The target is the ATP synthase epsilon chain from Micrococcales: MAQLEVDLVDTDGTIWSGEARQVSAPASDGEIGILAGHTPVLSVLRHGEVRVIEAGGAVHRWSVEGGFLSVDGDQVTVVVDAAEAVAAGTSGR

The binder is a nanobody, with this starting sequence: QVQLQESGGGLVQPGGSLRLSCAASGFTFSDDDLSWVRQAPGEGREWVSYIQARTGLEYYARSVKGRFTIARDNVKNTLYLLMDSLKSDDTAVYYCARLARDAREGRPFLHWGQGTQVTVSS

The two are predicted to dock like this:
């Protein structure tokens, strides 16, 4: 089963790296979802949530203020100025 | 050894133009995504521009879009940043960076040049 190779990076280096079946990101014209085999894109991101879903179902989320999403050959690179991880469970609810 | 060497910085008046170059040795650019990052005095680093390896798709930070142009010359193994309409806020050290994907390391890492100073002052 084909998977994405995902890197989330900022100017300090790699925040997260791993394999995933899906990445979603807040593109400027709407949310974009990436699966293996997606055509190349380079999309501007707005403020919103980046989500990475591993093959086993684990979901990772980050709040980002902007940046861009690069997809080529099942490599997904999310490049941001800053990202804050969103807890899997709800904290402070 | 893999090296990135920036050049072309300098002192310029507001409204002026500069062309930065980043020469690569020890690898061929054609397989790597490349970028420019800047760091103003007392500030954190900021992505300025990015170019996707295989497609040539380009990203620009909002603060520079319409004024800066990224370009890659695979024959000369050189990355460029053409800067027009420079403002004092563009004063920074500008770094060439590539996102290196070495299978031996497992995770990609940013490979940085030494930086070139751009100063915009009236």
């Amino acid at each position: 089963m084909a998977q994405l190779e995902v890197d989330l990076v900022d100017t300090d280096g790699t925040i997260w790296s791993g394999e995933a079946r899906q990445v979603s990101a807040p593109a400027s014209d709407g949310e974009i979802g990436i699966l293996a085999g997606h055509t190349p894109v380079l999309s501007v991101l707005r403020h919103g949530e980046v989500r990475v879903i591993e093959a086993g179902g684990a979901v990772h989320r980050w709040s980002v203020e902007g940046g861009f999403l690069s997809v080529d050959g099942d490599q997904v690179t999310v490049v941001v100025d800053a990202a804050e991880a969103v807890a899997a469970g709800t904290s402070g609810r | 050894q893999v090296q990135l060497q920036e050049s072309g910085g300098g002192l310029v008046q507001p409204g002026g133009s500069l062309r930065l170059s980043c020469a690569a040795s020890g690898f061929t650019f054609s397989d790597d995504d490349l970028s420019w990052v800047r760091q103003a005095p007392g500030e954190g680093r900021e992505w300025v521009s990015y170019i996707q390896a295989r497609t040539g798709l380009e990203y620009y930070a909002r603060s520079v879009k319409g004024r800066f142009t990224i370009a890659r010359d695979n024959v000369k193994n050189t990355l460029y940043l053409l800067m027009d309409s420079l403002k004092s806020d563009d004063t920074a050290v500008y770094y060439c960076a590539r996102l290196a994907r070495d299978a031996r390391e497992g995770r990609p890492f940013l490979h940085w040049g030494q930086g070139t100073q751009v100063t915009v002052s009236s």

The site is mostly β-strand. The target's V9, V41, L42, V44, F68, V79 and V80 give it a hydrophobic character, with polar S70, Q75 and T77 and acidic D7 and D72 alongside, while loops contribute T11, D12, P40 and D81. The nanobody sets CDR2 against L42, F68 and D72, CDR3 against D7, and framework residues around T11. Numbering runs sequentially along each chain and follows no antibody scheme. Nothing here is measured at the bench: the structures and all effects on binding are computed.

## Round 1: R54E and P108Y

Together, R54E in CDR2 and P108Y in CDR3 are predicted to destabilize the complex severely. In the starting design, R54 forms a salt bridge with the target's D72, while P108 rests on target D7 and makes a backbone hydrogen bond to T14. The variant cannot be placed reliably. Glutamate would plausibly repel D72, but the two effects cannot be separated. The start remains the working design.

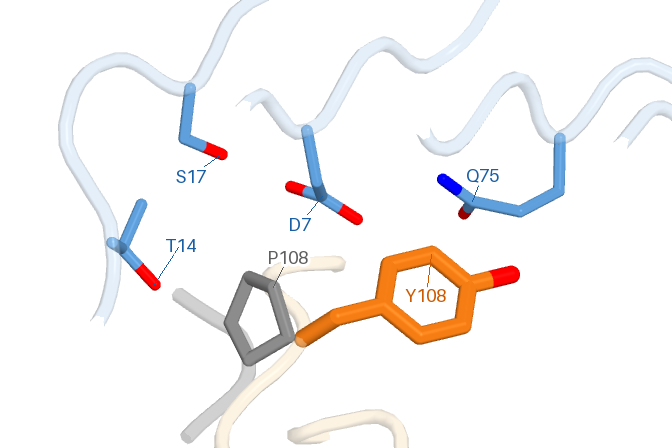
P108Y overlaid on the earlier pose near target D7, T14, S17 and Q75, with the old side chain gray, the new one orange and target residues blue. Here and below, any dashes link polar atoms that lie close in one sampled model; a bond that most other predictions lack is treated as absent in the text.

## Round 2: E58I

The CDR2 replacement E58I outperforms the start in silico. Both side chains only graze the target's L42, although the binder's Q52 gains a contact with target D72. Removing a negative charge near an acidic target may help, but the contacts offer little explanation. E58I enters the working design.

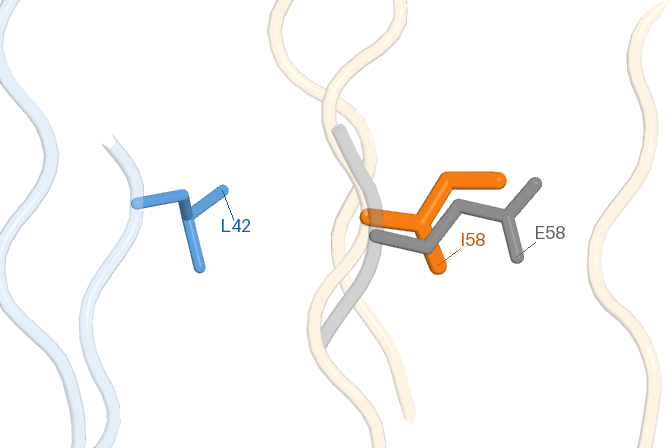
E58I beside the target's L42.

## Round 3: Q52S and I58P

With Q52S and I58P in CDR2, the nanobody underperforms badly in silico. Q52 hydrogen-bonds to the target's S70 and the backbone of V41 and V71, and leans on D72; I58 is peripheral. No dependable pose emerges for the variant. Serine may be too short for that network, and proline may distort the backbone. Neither is kept.

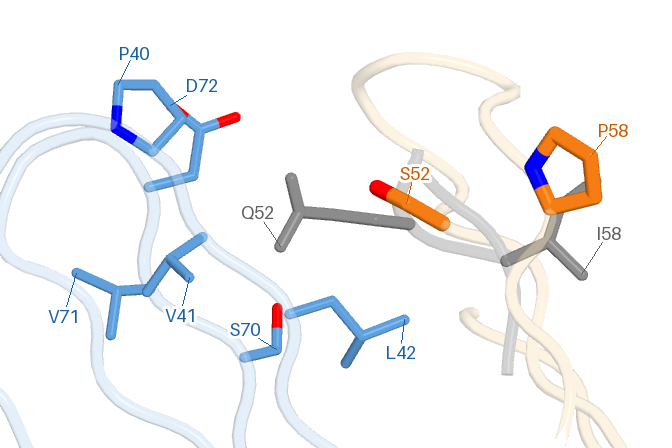
Q52S and I58P with target V41, L42, S70, V71 and D72.

## Round 4: Y50R

Y50R is predicted to destabilize the complex greatly and is discarded. This CDR2 tyrosine lies against the target's F68, and with arginine the binding geometry becomes uncertain. The likely cost is trading an aromatic contact for a charge on a hydrophobic surface.

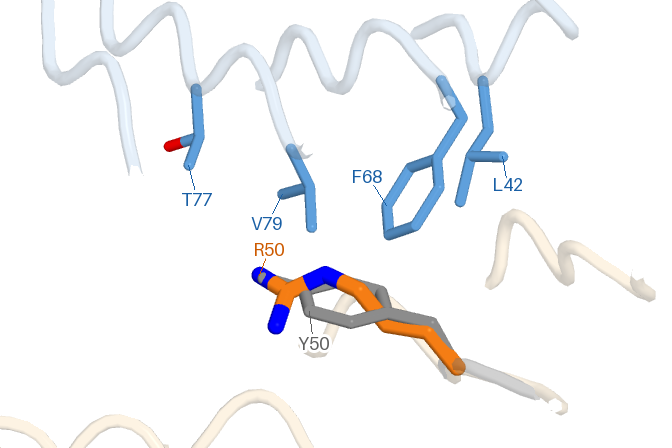
Y50R superimposed on the earlier pose, with target L42, F68, T77 and V79.

## Round 5: L57S

L57S, also in CDR2, underperforms the working design in silico. Leucine covers the target's P40, V41 and L42, whereas the serine variant has no well-defined placement. A small polar side chain presumably leaves that nonpolar patch exposed, and leucine stays.

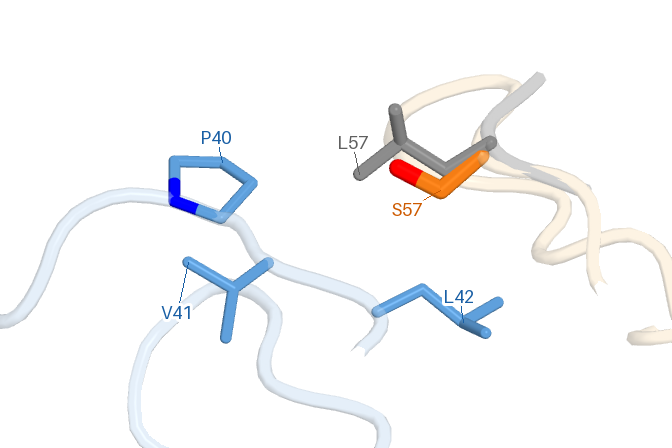
L57S overlaid on the earlier pose beside target P40, V41 and L42.

## Round 6: P108A

P108A leaves the predicted stability about the same. Alanine preserves this CDR3 position's contact with target D7 and its backbone hydrogen bond to T14. It also adds a backbone bond to D7, probably through the amide hydrogen that proline lacks. Greater loop flexibility may offset that gain. The working design keeps proline.

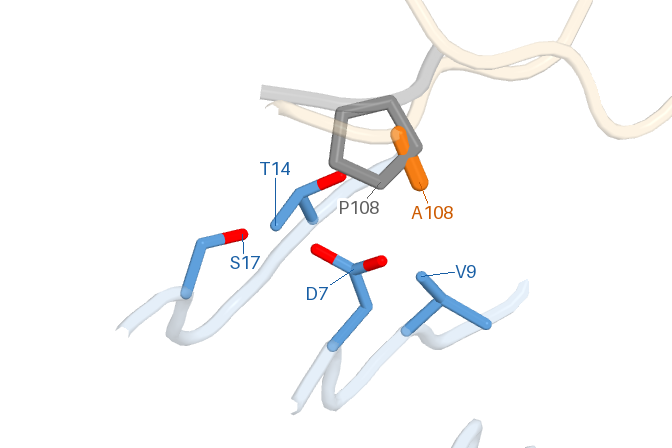
P108A with the target's D7, V9, T14 and S17.

## Round 7: D33S and Q52N

Pairing D33S in CDR1 with Q52N in CDR2 is predicted to destabilize the complex. D33 only brushes the target's S70, and serine makes no lasting contact. N52 still bonds to S70 but loses target V41, V71 and D72. The pose shifts, taking the binder's L57 off target P40 and its R101 off target Q75 and T77. Either replacement could be responsible, and both are dropped.

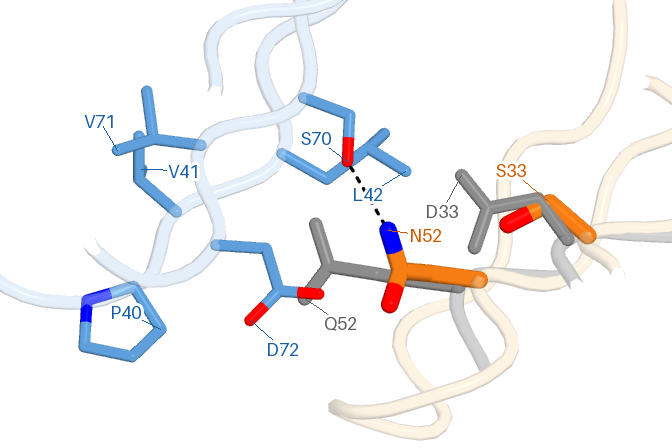
Q52N and D33S near target V41, S70, V71 and D72.

## Round 8: Y50F

In silico, Y50F underperforms the working design. Phenylalanine keeps the contact with the target's F68 and also meets L42 and S70, but the binder's R101 loses its hydrogen bond to target T77. The ring's own contacts do not explain the decline, so the hydroxyl may matter indirectly. Tyrosine is retained.

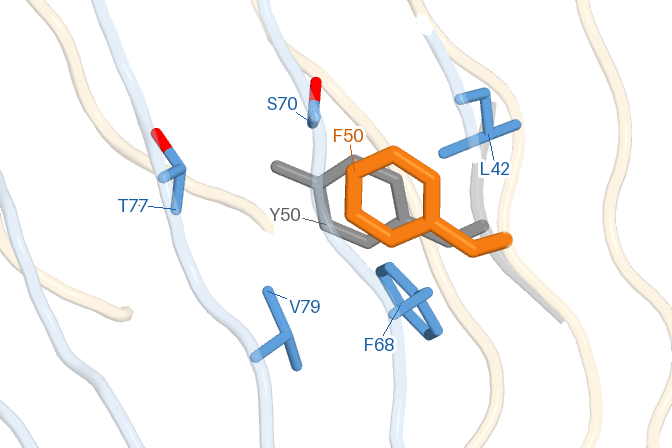
Y50F among target L42, F68, S70, T77 and V79.

## Round 9: P108L

P108L performs on a par with the working design in silico and is not adopted. Like proline, leucine sits against the target's D7 and bonds to T14 through its backbone. Elsewhere, binder Q52 and L57 slip off target D72 and P40, respectively. The proline ring appears dispensable here.

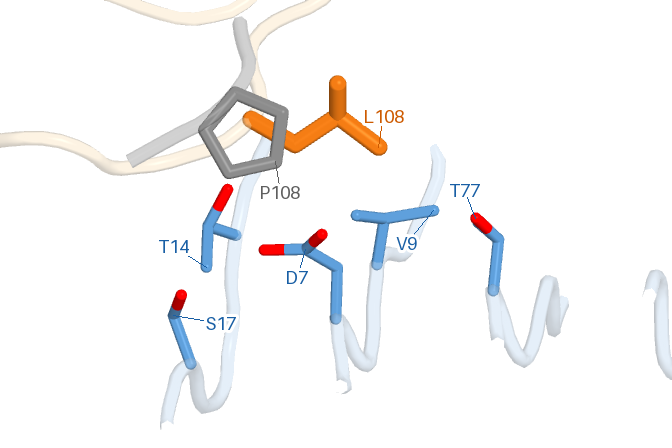
P108L beside target D7, V9, T14 and T77.

## Round 10: L57I and P108A

The combination of L57I and P108A is predicted to destabilize the complex. Isoleucine holds the target's V41 and L42 but misses P40, and binder Q52 loses target D72. A108 again makes backbone bonds to target D7 and T14. Because P108A alone is neutral, suspicion falls on isoleucine, whose β-branched shape may fit the patch less well. The pair is set aside.

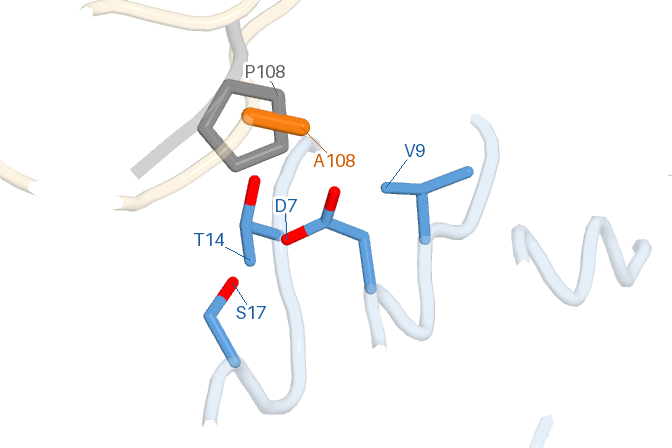
P108A near target D7, V9, T14 and S17.

## Round 11: L57K and L110P

A variant carrying L57K in CDR2 and L110P in CDR3 underperforms in silico. Lysine retains only L42 of the target's P40–L42 patch, and proline exchanges leucine's packing on target T11 for glancing contact with D10 and G13. Binder Q52 loses target D72, and R101 loses its salt bridge to target D7 and hydrogen bond to T77. Poorer hydrophobic coverage and a disturbed CDR3 could both contribute. Neither replacement is kept.

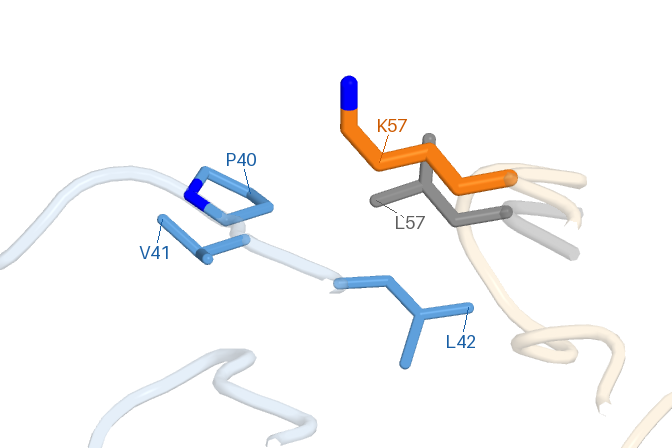
L57K facing the target's P40, V41 and L42.

## Round 12: Q52N and L99I

Predicted stability is essentially unchanged by Q52N with the CDR3 replacement L99I. Asparagine again keeps only the bond to target S70, while position 99 moves its faint contact from target V9 and T77 to V79. Binder T55 picks up target D72 as L57 releases P40. Glutamine's bonds to the target backbone therefore seem not to be essential. The working design stays as it is.

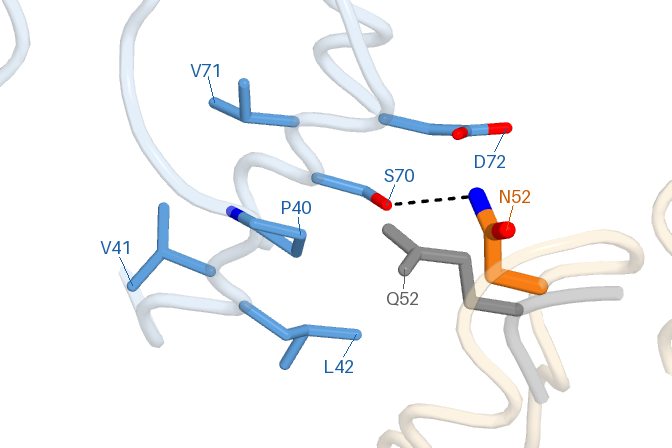
Q52N with target P40, V41, S70, V71 and D72.

## Round 13: Q52H

Q52H is predicted to stabilize the complex. Histidine gives up glutamine's hydrogen bonds but stays against the target's D72. Binder T55 gains contact with D72 and framework W47 with target V80, although L57 loses target P40 and the binder's E46 comes close to the like-charged target D81. The ring may let the nanobody seat better overall. H52 joins I58 in the working design.

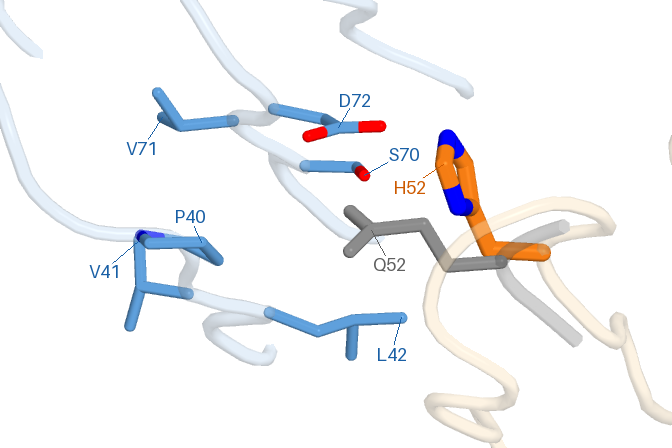
Q52H alongside target V41, S70, V71 and D72.

## Round 14: R107N

The CDR3 replacement R107N underperforms by a wide margin in silico. Arginine lies against the target's T14, and the asparagine variant yields no trustworthy pose. That contact hardly accounts for so large an effect, though the positive charge may also complement this acidic target. Arginine stays.

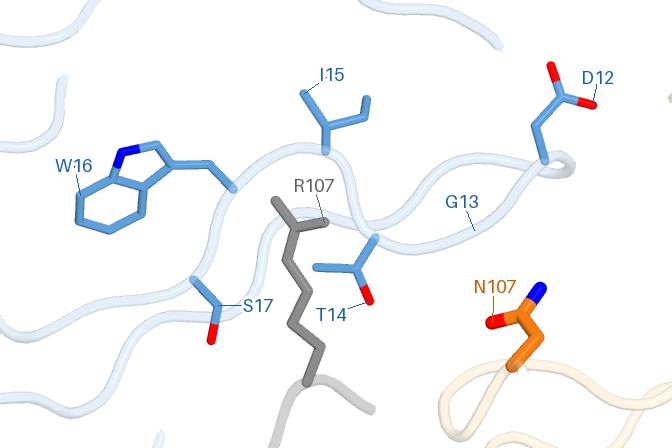
R107N superimposed on the earlier pose, beside target residues D12 through S17.

## Round 15: Y59E and P108L

Introduced together, Y59E in CDR2 and P108L in CDR3 outperform the working design in silico. Glutamate keeps tyrosine's contacts with the target's L42 and F68 but loses V44 and G67, including a hydrogen bond to the G67 backbone. Leucine stays on target D7, leaves T14 and reaches V9.

Elsewhere, binder W47 gains target F68, and Y50 gains L42 and S70, while W47, T55 and R107 lose target D10, D72 and T14, respectively. Closer aromatic packing on the hydrophobic face may outweigh the losses. P108L is neutral in round 9, but that design lacks H52, so the credit cannot be assigned cleanly. Both replacements are carried forward.

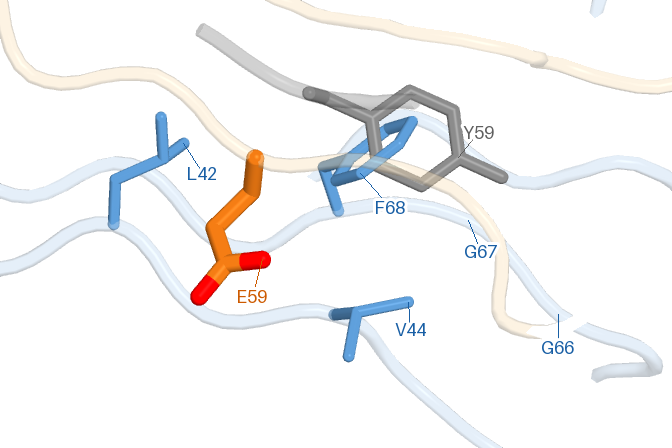
Y59E with target L42, V44, G67 and F68.

## Round 16: R101Y and L108F

R101Y and L108F, both in CDR3, are predicted to destabilize the complex sharply. Arginine forms a salt bridge with the target's D7 and rests on Q75, whereas tyrosine finds no stable partner. F108 contacts target D7 and Q75 and regains the backbone bond to T14, but loses V9. The missing salt bridge is a plausible cause, although this pair alone cannot establish it. Both are rejected.

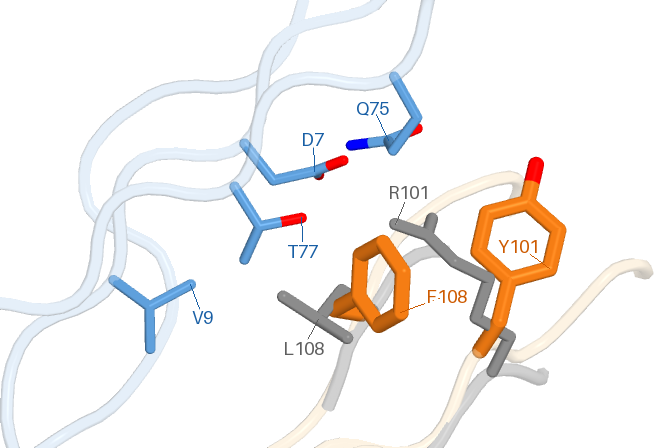
L108F and R101Y near target D7, V9, Q75 and T77.

## Round 17: R101L

On its own, R101L heavily underperforms in silico and is not kept. Leucine loses the target's D7 and Q75 and makes no persistent contact in their place. Replacing arginine is thus enough for a large predicted loss, which suggests that this polar part of the site calls for its reach and positive charge.

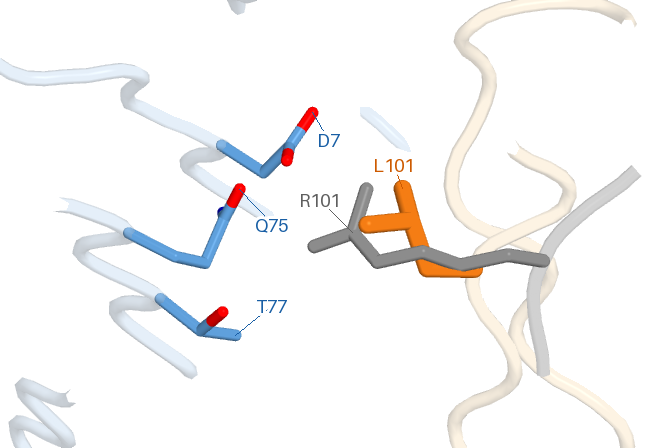
R101L with the target's D7, Q75 and T77.

## Round 18: L108K

L108K is predicted to destabilize the complex. Lysine makes backbone hydrogen bonds to the target's D7 and T14 and also bonds to T77, but gives up leucine's contact with V9. Binder L99 settles onto target V9 and V79, while E46 leaves target D81 and H52 loses the hydrogen bond it makes to D72 in the working design. The new bonds may not repay those losses and the cost of desolvating lysine. Leucine remains.

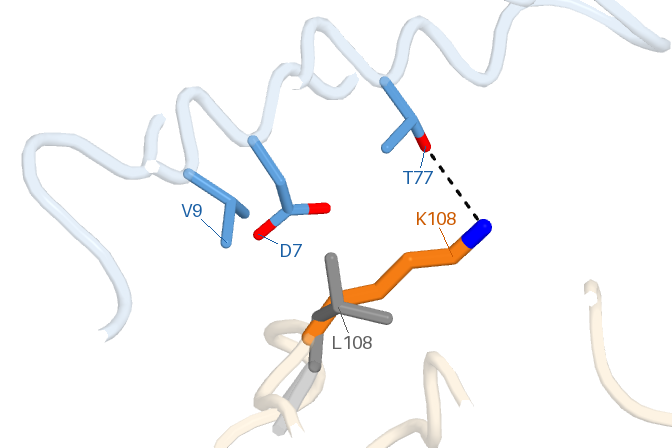
L108K beside target D7, V9 and T77.

## The resulting design

The best design in the series is the round 15 variant, which carries Q52H, E58I, Y59E and P108L. It far outperforms the start in silico, and its interface is predicted with confidence.

Its sequence is: QVQLQESGGGLVQPGGSLRLSCAASGFTFSDDDLSWVRQAPGEGREWVSYIHARTGLIEYARSVKGRFTIARDNVKNTLYLLMDSLKSDDTAVYYCARLARDAREGRLFLHWGQGTQVTVSS

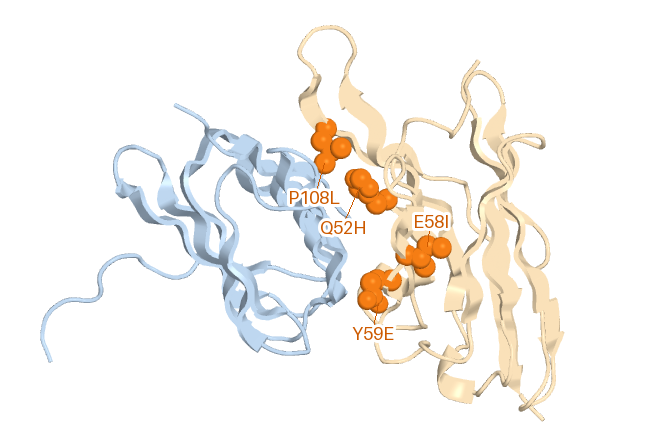
The whole final complex, with the target pale blue, the binder pale orange and side chains that differ from the start as orange spheres.

## What this target wants

The predictions favor aromatic and aliphatic side chains over the hydrophobic strands. The binder's W47 and Y50 both cover target F68 and V79, with tyrosine preferred at 50 over phenylalanine and especially arginine. Leucine at 57 suits target V41 and L42. Binder R45, L110 and W112 surround target T11, although neither these nor W47 are varied individually.

Around that core, the predictions favor basic residues facing the target's aspartates: R101 with D7, R54 with D72 and R45 with D12. Of these, R101 has the most direct support. Histidine is preferred at binder position 52, beside target D72, and isoleucine over glutamate at 58. E59 and L108 are favored as a pair. Arginine is also worth keeping at 107, although it makes no direct contact in the final model.

The modelled results argue against removing the charge at 101 or 107, putting a charge at 50 or lysine at 108, and making 57 small or polar. New prolines at 58 and 110 deserve caution, though each appears only alongside another replacement. Extra hydrogen bonds alone are a poor guide here, and well-fitted packing with complementary charge appears to matter more for predicted binding.